# Nanobody design against a LexA family protein

The nanobody covered a largely hydrophobic surface on a LexA family protein from Ralstonia syzygii, formed by helical residues and a loop near the end of the chain. All structures here were models, and every effect on binding is a computed estimate that has not been checked by experiment.

Target sequence: MNQKSLPLAGERSACPSFTDKQGQYLAFIWAYHLINGRAPAERDMQRFFGVTAPSVHHMVLNLERDGLLRRQAGIARSIELLVDHNCLPVLQPTQTVITSVLRY

Starting nanobody (VHH): QVQLVESGGGLVQPGGSLRLSCAASRSISGVFFVGWYRQAPGKERESVASHLRSGVIFYADSVKGRFTISRDNAKNTVYLQMNSLKPEDTAVYYCTTTDSRTGESSWGQGTQVTVSS

Predicted structure:
Amino acid sequence: MNQKSLPLAGERSACPSFTDKQGQYLAFIWAYHLINGRAPAERDMQRFFGVTAPSVHHMVLNLERDGLLRRQAGIARSIELLVDHNCLPVLQPTQTVITSVLRY
Amino acid sequence: QVQLVESGGGLVQPGGSLRLSCAASRSISGVFFVGWYRQAPGKERESVASHLRSGVIFYADSVKGRFTISRDNAKNTVYLQMNSLKPEDTAVYYCTTTDSRTGESSWGQGTQVTVSS
């Protein structure tokens, strides 16, 4: 469970609501941008979450519909988050590759 | 705030290996990520590898499969194992930490890596 996908009581007025799954996508988009200086492509999200291209695209459209990001259709790496980074949950490992540093 | 000291750079021939170390002056277990960046003369600083607190790791495409980031929390040390080095890997390599809640970044002074025949 992601404890940060819904805001704490003292942060309700500053943070939108989103599902745990939406929160993980938002957290990935933020982390990727912070690290690489540009938005991820949908392919980067496919690799990280281990899901299909249609699944990523549907989630991106879902996030856009809910006002959590904006983008320019047909332009790669155009995603801009509309959620303050302090509202985002901790990005969790979702693949065995992500945890392989600590696996024996 | 946190002090970072890189070591392990040097001159190496193409195809060689180096292991960089980054010693932190205090615990880094609570930072958003630790990472390695590099800057070649006349170029912008670029991300090489990042290790998030949660265990998530990112690599630049240009180093994937050749470089491995790891951390030892007991020693407050981050490592970068660099294999199959190429002349284009020549740069000053910097260790960094960033706390997403405060936005503060700490950077080391860098260590030179030179790959030439």

At the start, the binder's CDR1 rested on target Ala31, Leu34 and Ile35, while CDR2 reached Phe28, Ile35, Phe48, Leu91 and Pro93. From the framework, binder Ser47 touched Ile35 and Tyr37 hydrogen-bonded to its backbone.

Numbering is sequential along each chain and follows no antibody scheme. Each round changed one binder residue in the reference, meaning the best design up to that point.

## 1. F58Y

Binder Phe58, in CDR2, packed against target Phe28 and Ile35. Making it tyrosine was predicted to be highly damaging, and no reliable binding pose emerged. Tyrosine adds only a hydroxyl, which may have lacked room or a polar partner among these hydrophobic side chains.

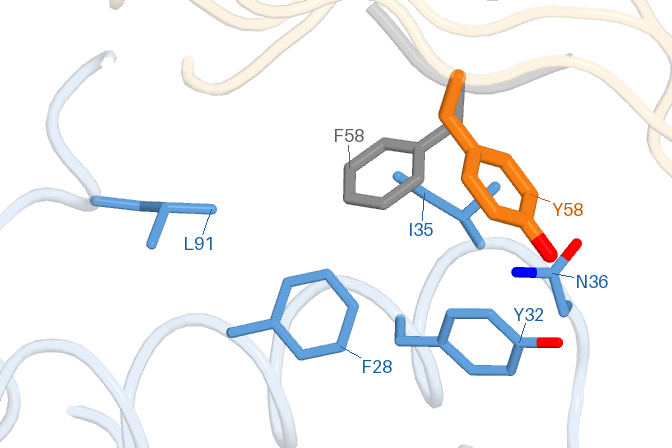
F58Y laid onto the reference pose near target Phe28, Ile35 and Leu91, with the old side chain gray, the new one orange and target residues blue. These views use one predicted model apiece and draw its polar contacts as dashes; the discussion ignores those that don't recur across predictions.

## 2. L52N

Leu52 in the binder's CDR2 only grazed target Ala31, Ile35 and Leu91. With asparagine there, the design underperformed badly in silico and could not be placed with confidence. A polar amide probably suited these nonpolar surroundings poorly, however light the leucine's contacts had been.

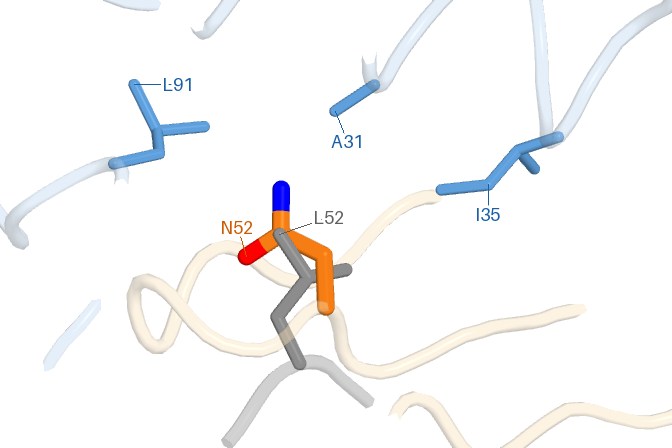
L52N overlaid on the reference pose, with target Ala31, Ile35 and Leu91.

## 3. F32P

In CDR1, binder Phe32 lay against target Ala31 and Leu34. Proline was predicted to be severely damaging and left the binding mode uncertain. It removed the aromatic ring and restricted the backbone, either of which could have unseated the loop.

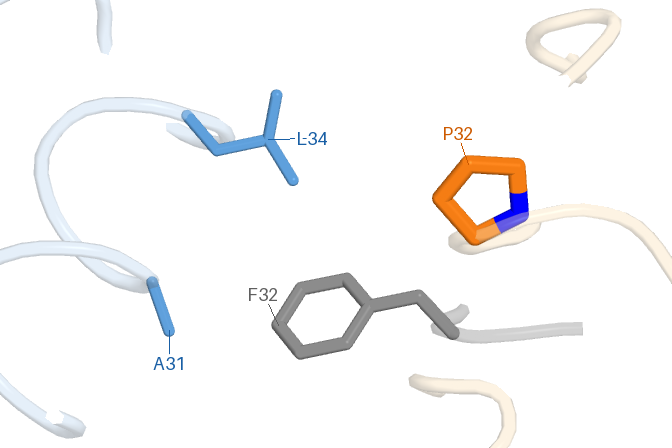
F32P beside target Ala31 and Leu34.

## 4. G55P

Binder Gly55, in CDR2, made marginal contact with target Ile98. The proline variant underperformed in silico, with no dependable pose. Glycine can adopt backbone angles that other residues disfavor, and the CDR2 turn may have needed that freedom.

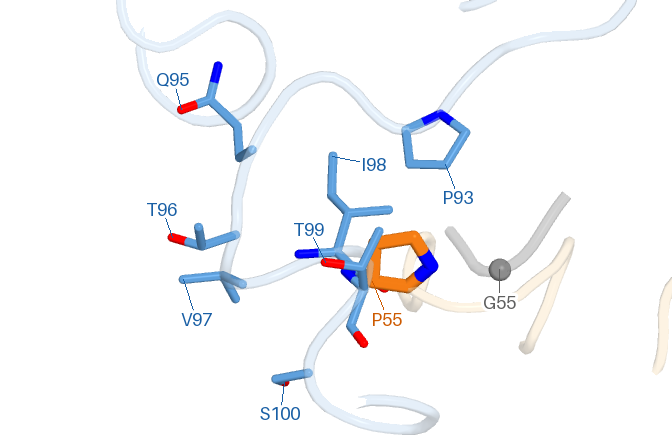
G55P placed on the reference pose, near target Pro93 and Ile98.

## 5. F33W

The binder's CDR1 residue Phe33 packed against target Leu34 and Ile35. Enlarging it to tryptophan was predicted to be very damaging. The model settled on no clear complex, possibly because the bulkier indole crowded the target helix.

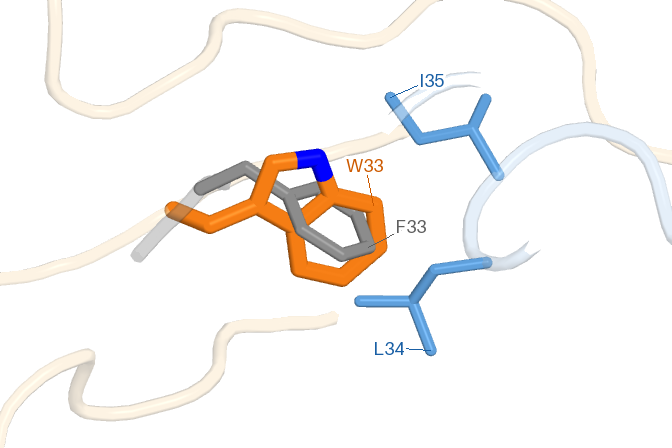
F33W superimposed on the reference pose, with target Leu34 and Ile35.

## 6. V56H

Binder Val56, in CDR2, nestled among target Phe48, Leu91 and Pro93. Histidine underperformed in silico and gave no trustworthy pose. Its larger, polar ring was probably a poor match for a hydrophobic site that held a compact side chain.

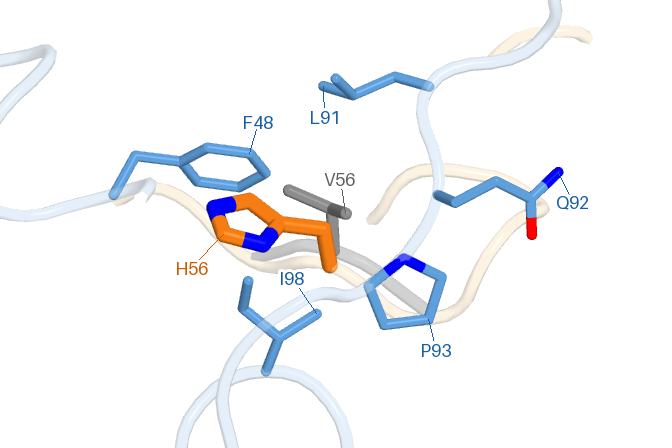
V56H laid onto the reference pose among target Phe48, Leu91 and Pro93.

## 7. G55Y

This round put tyrosine at binder Gly55, which brushed target Ile98. The change was predicted to be damaging, and the binder's placement became uncertain. A flexible-backbone side chain fared no better than rigid proline in displacing glycine, suggesting that the turn depended on glycine's conformation or small size.

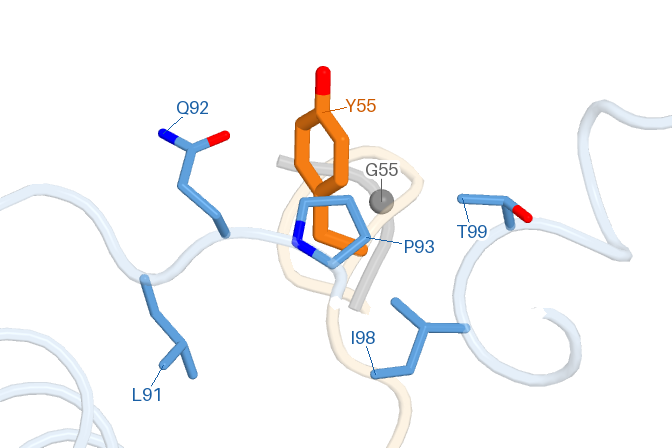
G55Y overlaid on the reference pose, near target Pro93 and Ile98.

## 8. S54D

Binder Ser54, in CDR2, hydrogen-bonded to the backbone of target Leu91. Aspartate underperformed in silico, yielding no well-defined pose. A carboxylate cannot normally donate a hydrogen bond as a hydroxyl does, and its charge may have been costly beside this nonpolar loop.

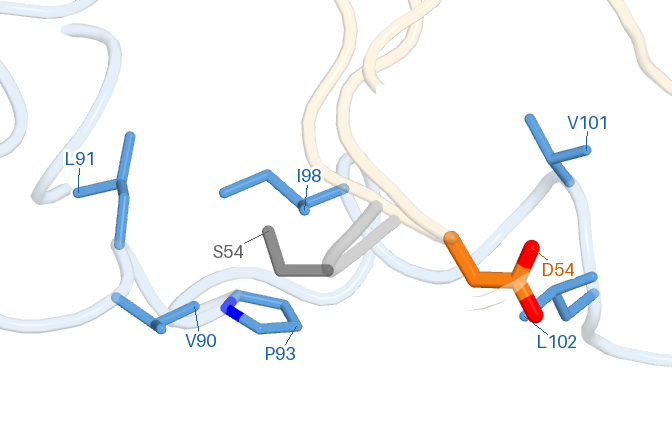
S54D placed on the reference pose beside target Val90, Leu91 and Pro93.

## 9. V56W

Tryptophan replaced binder Val56 at its contact with target Phe48, Leu91 and Pro93. The predicted damage was large, and no convincing complex formed in the model. Together with histidine, this suggested a site too tight for rings, even a mostly hydrophobic one.

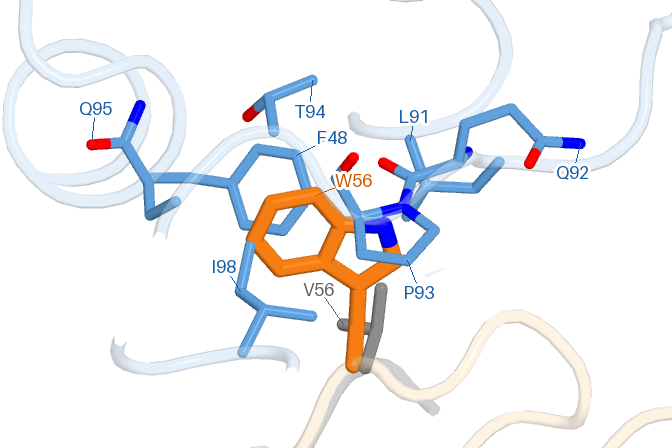
V56W superimposed on the reference pose, with target Phe48, Leu91 and Pro93.

## 10. L52A

Binder Leu52, lightly touching target Ala31, Ile35 and Leu91, was shortened to alanine. The variant underperformed by a wide margin in silico and had no reliable pose. Alanine and asparagine both gave up hydrophobic bulk, which may have filled space at the interface or supported CDR2.

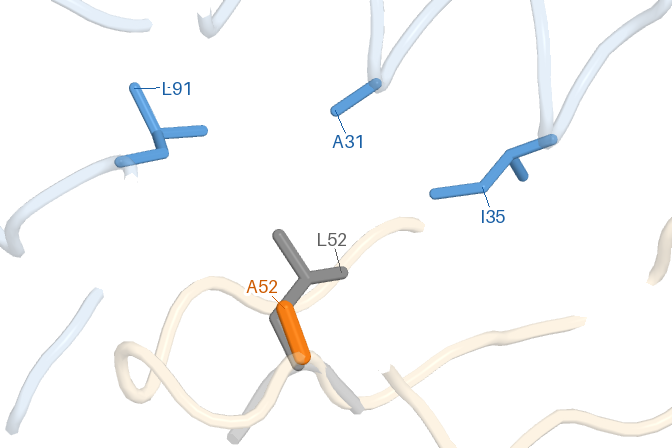
L52A laid onto the reference pose near target Ala31, Ile35 and Leu91.

## 11. F33A

Alanine took the place of binder Phe33, whose ring sat on target Leu34 and Ile35. This was predicted to be advantageous, and the variant became the reference.

Ala33 kept no steady contact with the target, but the pose shifted and binder Thr98, in CDR3, now packed against target Leu34. Given the tryptophan result, bulk at position 33 may have obstructed a better seating. Removing a contact can evidently help in the model when it lets another part of the binder approach.

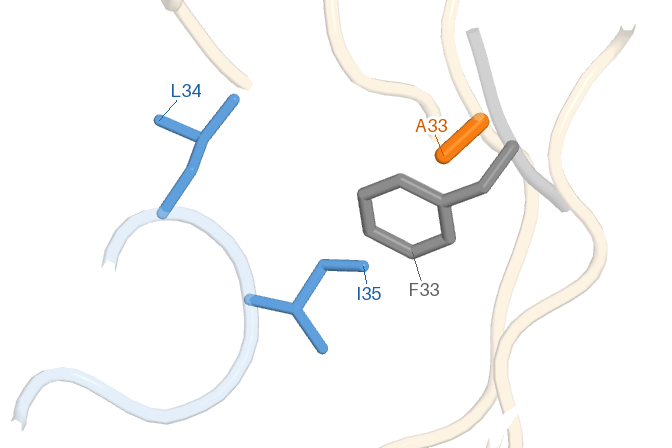
F33A next to target Leu34 and Ile35.

## 12. S54V

In the reference carrying F33A, binder Ser54 still hydrogen-bonded to the target Leu91 backbone. Valine there was predicted to be strongly damaging and left the pose unresolved. Neither a charged nor a hydrophobic residue had stood in for serine, which pointed to a need for its small hydroxyl side chain.

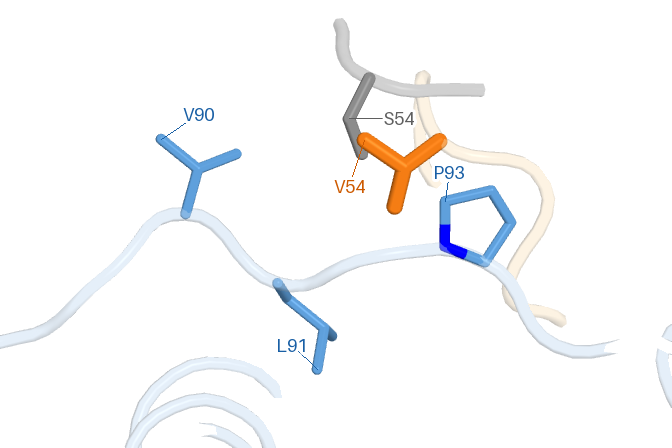
S54V beside target Val90, Leu91 and Pro93.

## 13. G55F

Binder Gly55, now just skimming target Pro93, was changed to phenylalanine. The design fell far short of the reference in silico, with no credible pose. The ring lacked tyrosine's hydroxyl and still did poorly, again suggesting that limited space or backbone geometry favored glycine.

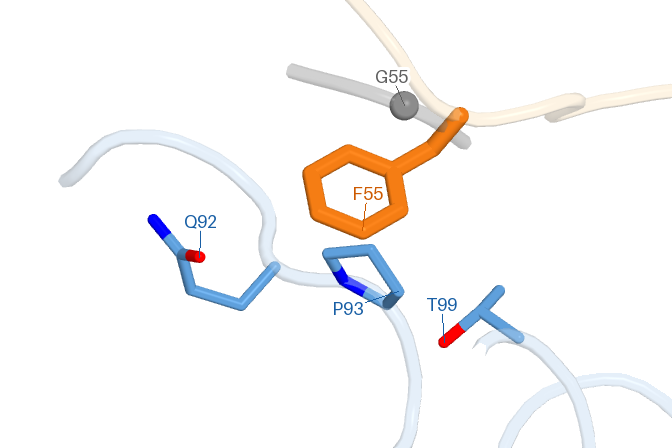
G55F overlaid on the reference pose, with target Gln92, Pro93 and Thr99.

## 14. F32Y

Binder Phe32 by now packed against target Trp30 as well as Ala31 and Leu34. Its tyrosine variant outperformed the reference in silico and replaced it, carrying F33A and F32Y forward.

Tyr32 stayed on Trp30 and Leu34, while both it and binder Phe58 lost their packing on target Ala31. These contacts did not explain the gain. Unlike proline, tyrosine preserved the aromatic ring, and its hydroxyl may have found access to solvent.

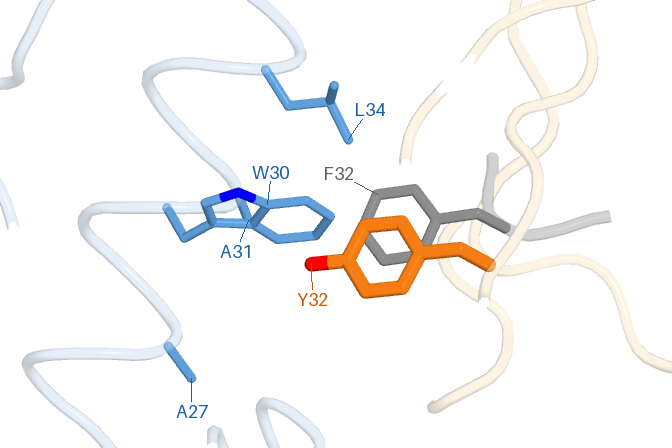
F32Y with target Trp30, Ala31 and Leu34.

## 15. G103P

Gly103 in the binder's CDR3 lay at the fringe of target Trp30, Leu34 and His85. Proline was predicted to be tolerated, performing about the same, so the reference kept glycine.

The pose shifted, and Pro103 grazed only Leu34. Binder Phe58 regained its packing on target Ala31, but the backbone of binder Arg101 lost a hydrogen bond to target His85. The gain and loss may have roughly canceled.

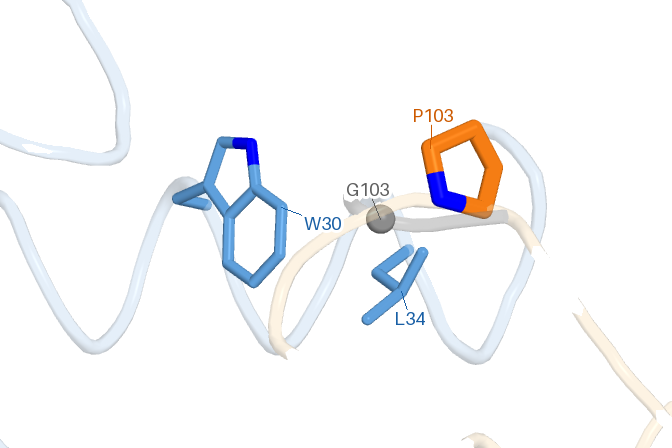
G103P near target Trp30 and Leu34.

## 16. G103A

Binder Gly103, with its faint contacts to target Trp30, Leu34 and His85, was changed to alanine. The change was predicted to be advantageous and joined the reference.

Ala103 packed against Trp30 and His85, and framework Ser47 re-established contact with target Ile35. The Arg101 hydrogen bond to His85 survived. A methyl group probably filled a small gap by the two target rings without the backbone constraint that proline imposed.

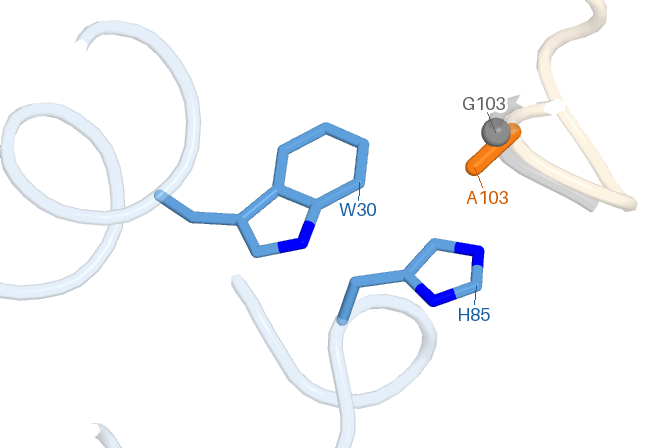
G103A with target Trp30 and His85.

## The resulting design

The best design combined F32Y, F33A and G103A. It far outperformed the starting nanobody in silico, and its interface was modeled with confidence.

Final sequence: QVQLVESGGGLVQPGGSLRLSCAASRSISGVYAVGWYRQAPGKERESVASHLRSGVIFYADSVKGRFTISRDNAKNTVYLQMNSLKPEDTAVYYCTTTDSRTAESSWGQGTQVTVSS

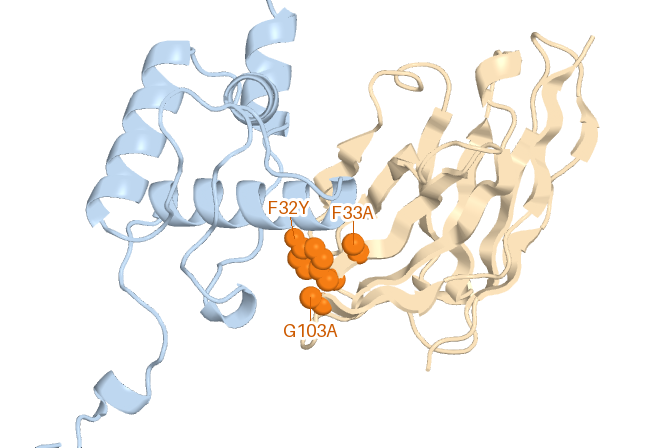
The whole final complex, with the target pale blue, the binder pale orange and the side chains that differ from the start as orange spheres.

## What the predictions favor for this target

The predictions favored an unchanged CDR2 on the hydrophobic patch. Binder Phe58 spanned target Phe28, Ile35, Phe48 and Leu91, Leu52 met Leu91, and compact Val56 fitted against Phe48 and the Leu91 to Pro93 loop. Ser54 hydrogen-bonded to the Leu91 backbone, with glycine preferred at 55.

Around target Trp30, Leu34 and His85, the models favored an aromatic residue at binder position 32, preferably tyrosine, and small alanines at 33 and 103. Binder Thr98 covered Leu34 and the Arg101 backbone bonded to His85. Binder Tyr37, Ser47 and Ser50 engaged target Ile35, though none of these five supporting positions was varied.

The changes to avoid, by these predictions, were added polarity at binder positions 52 and 58, a shorter side chain at 52, aspartate or valine at 54, proline at 32 or 55, and bulky rings at 33, 55 or 56.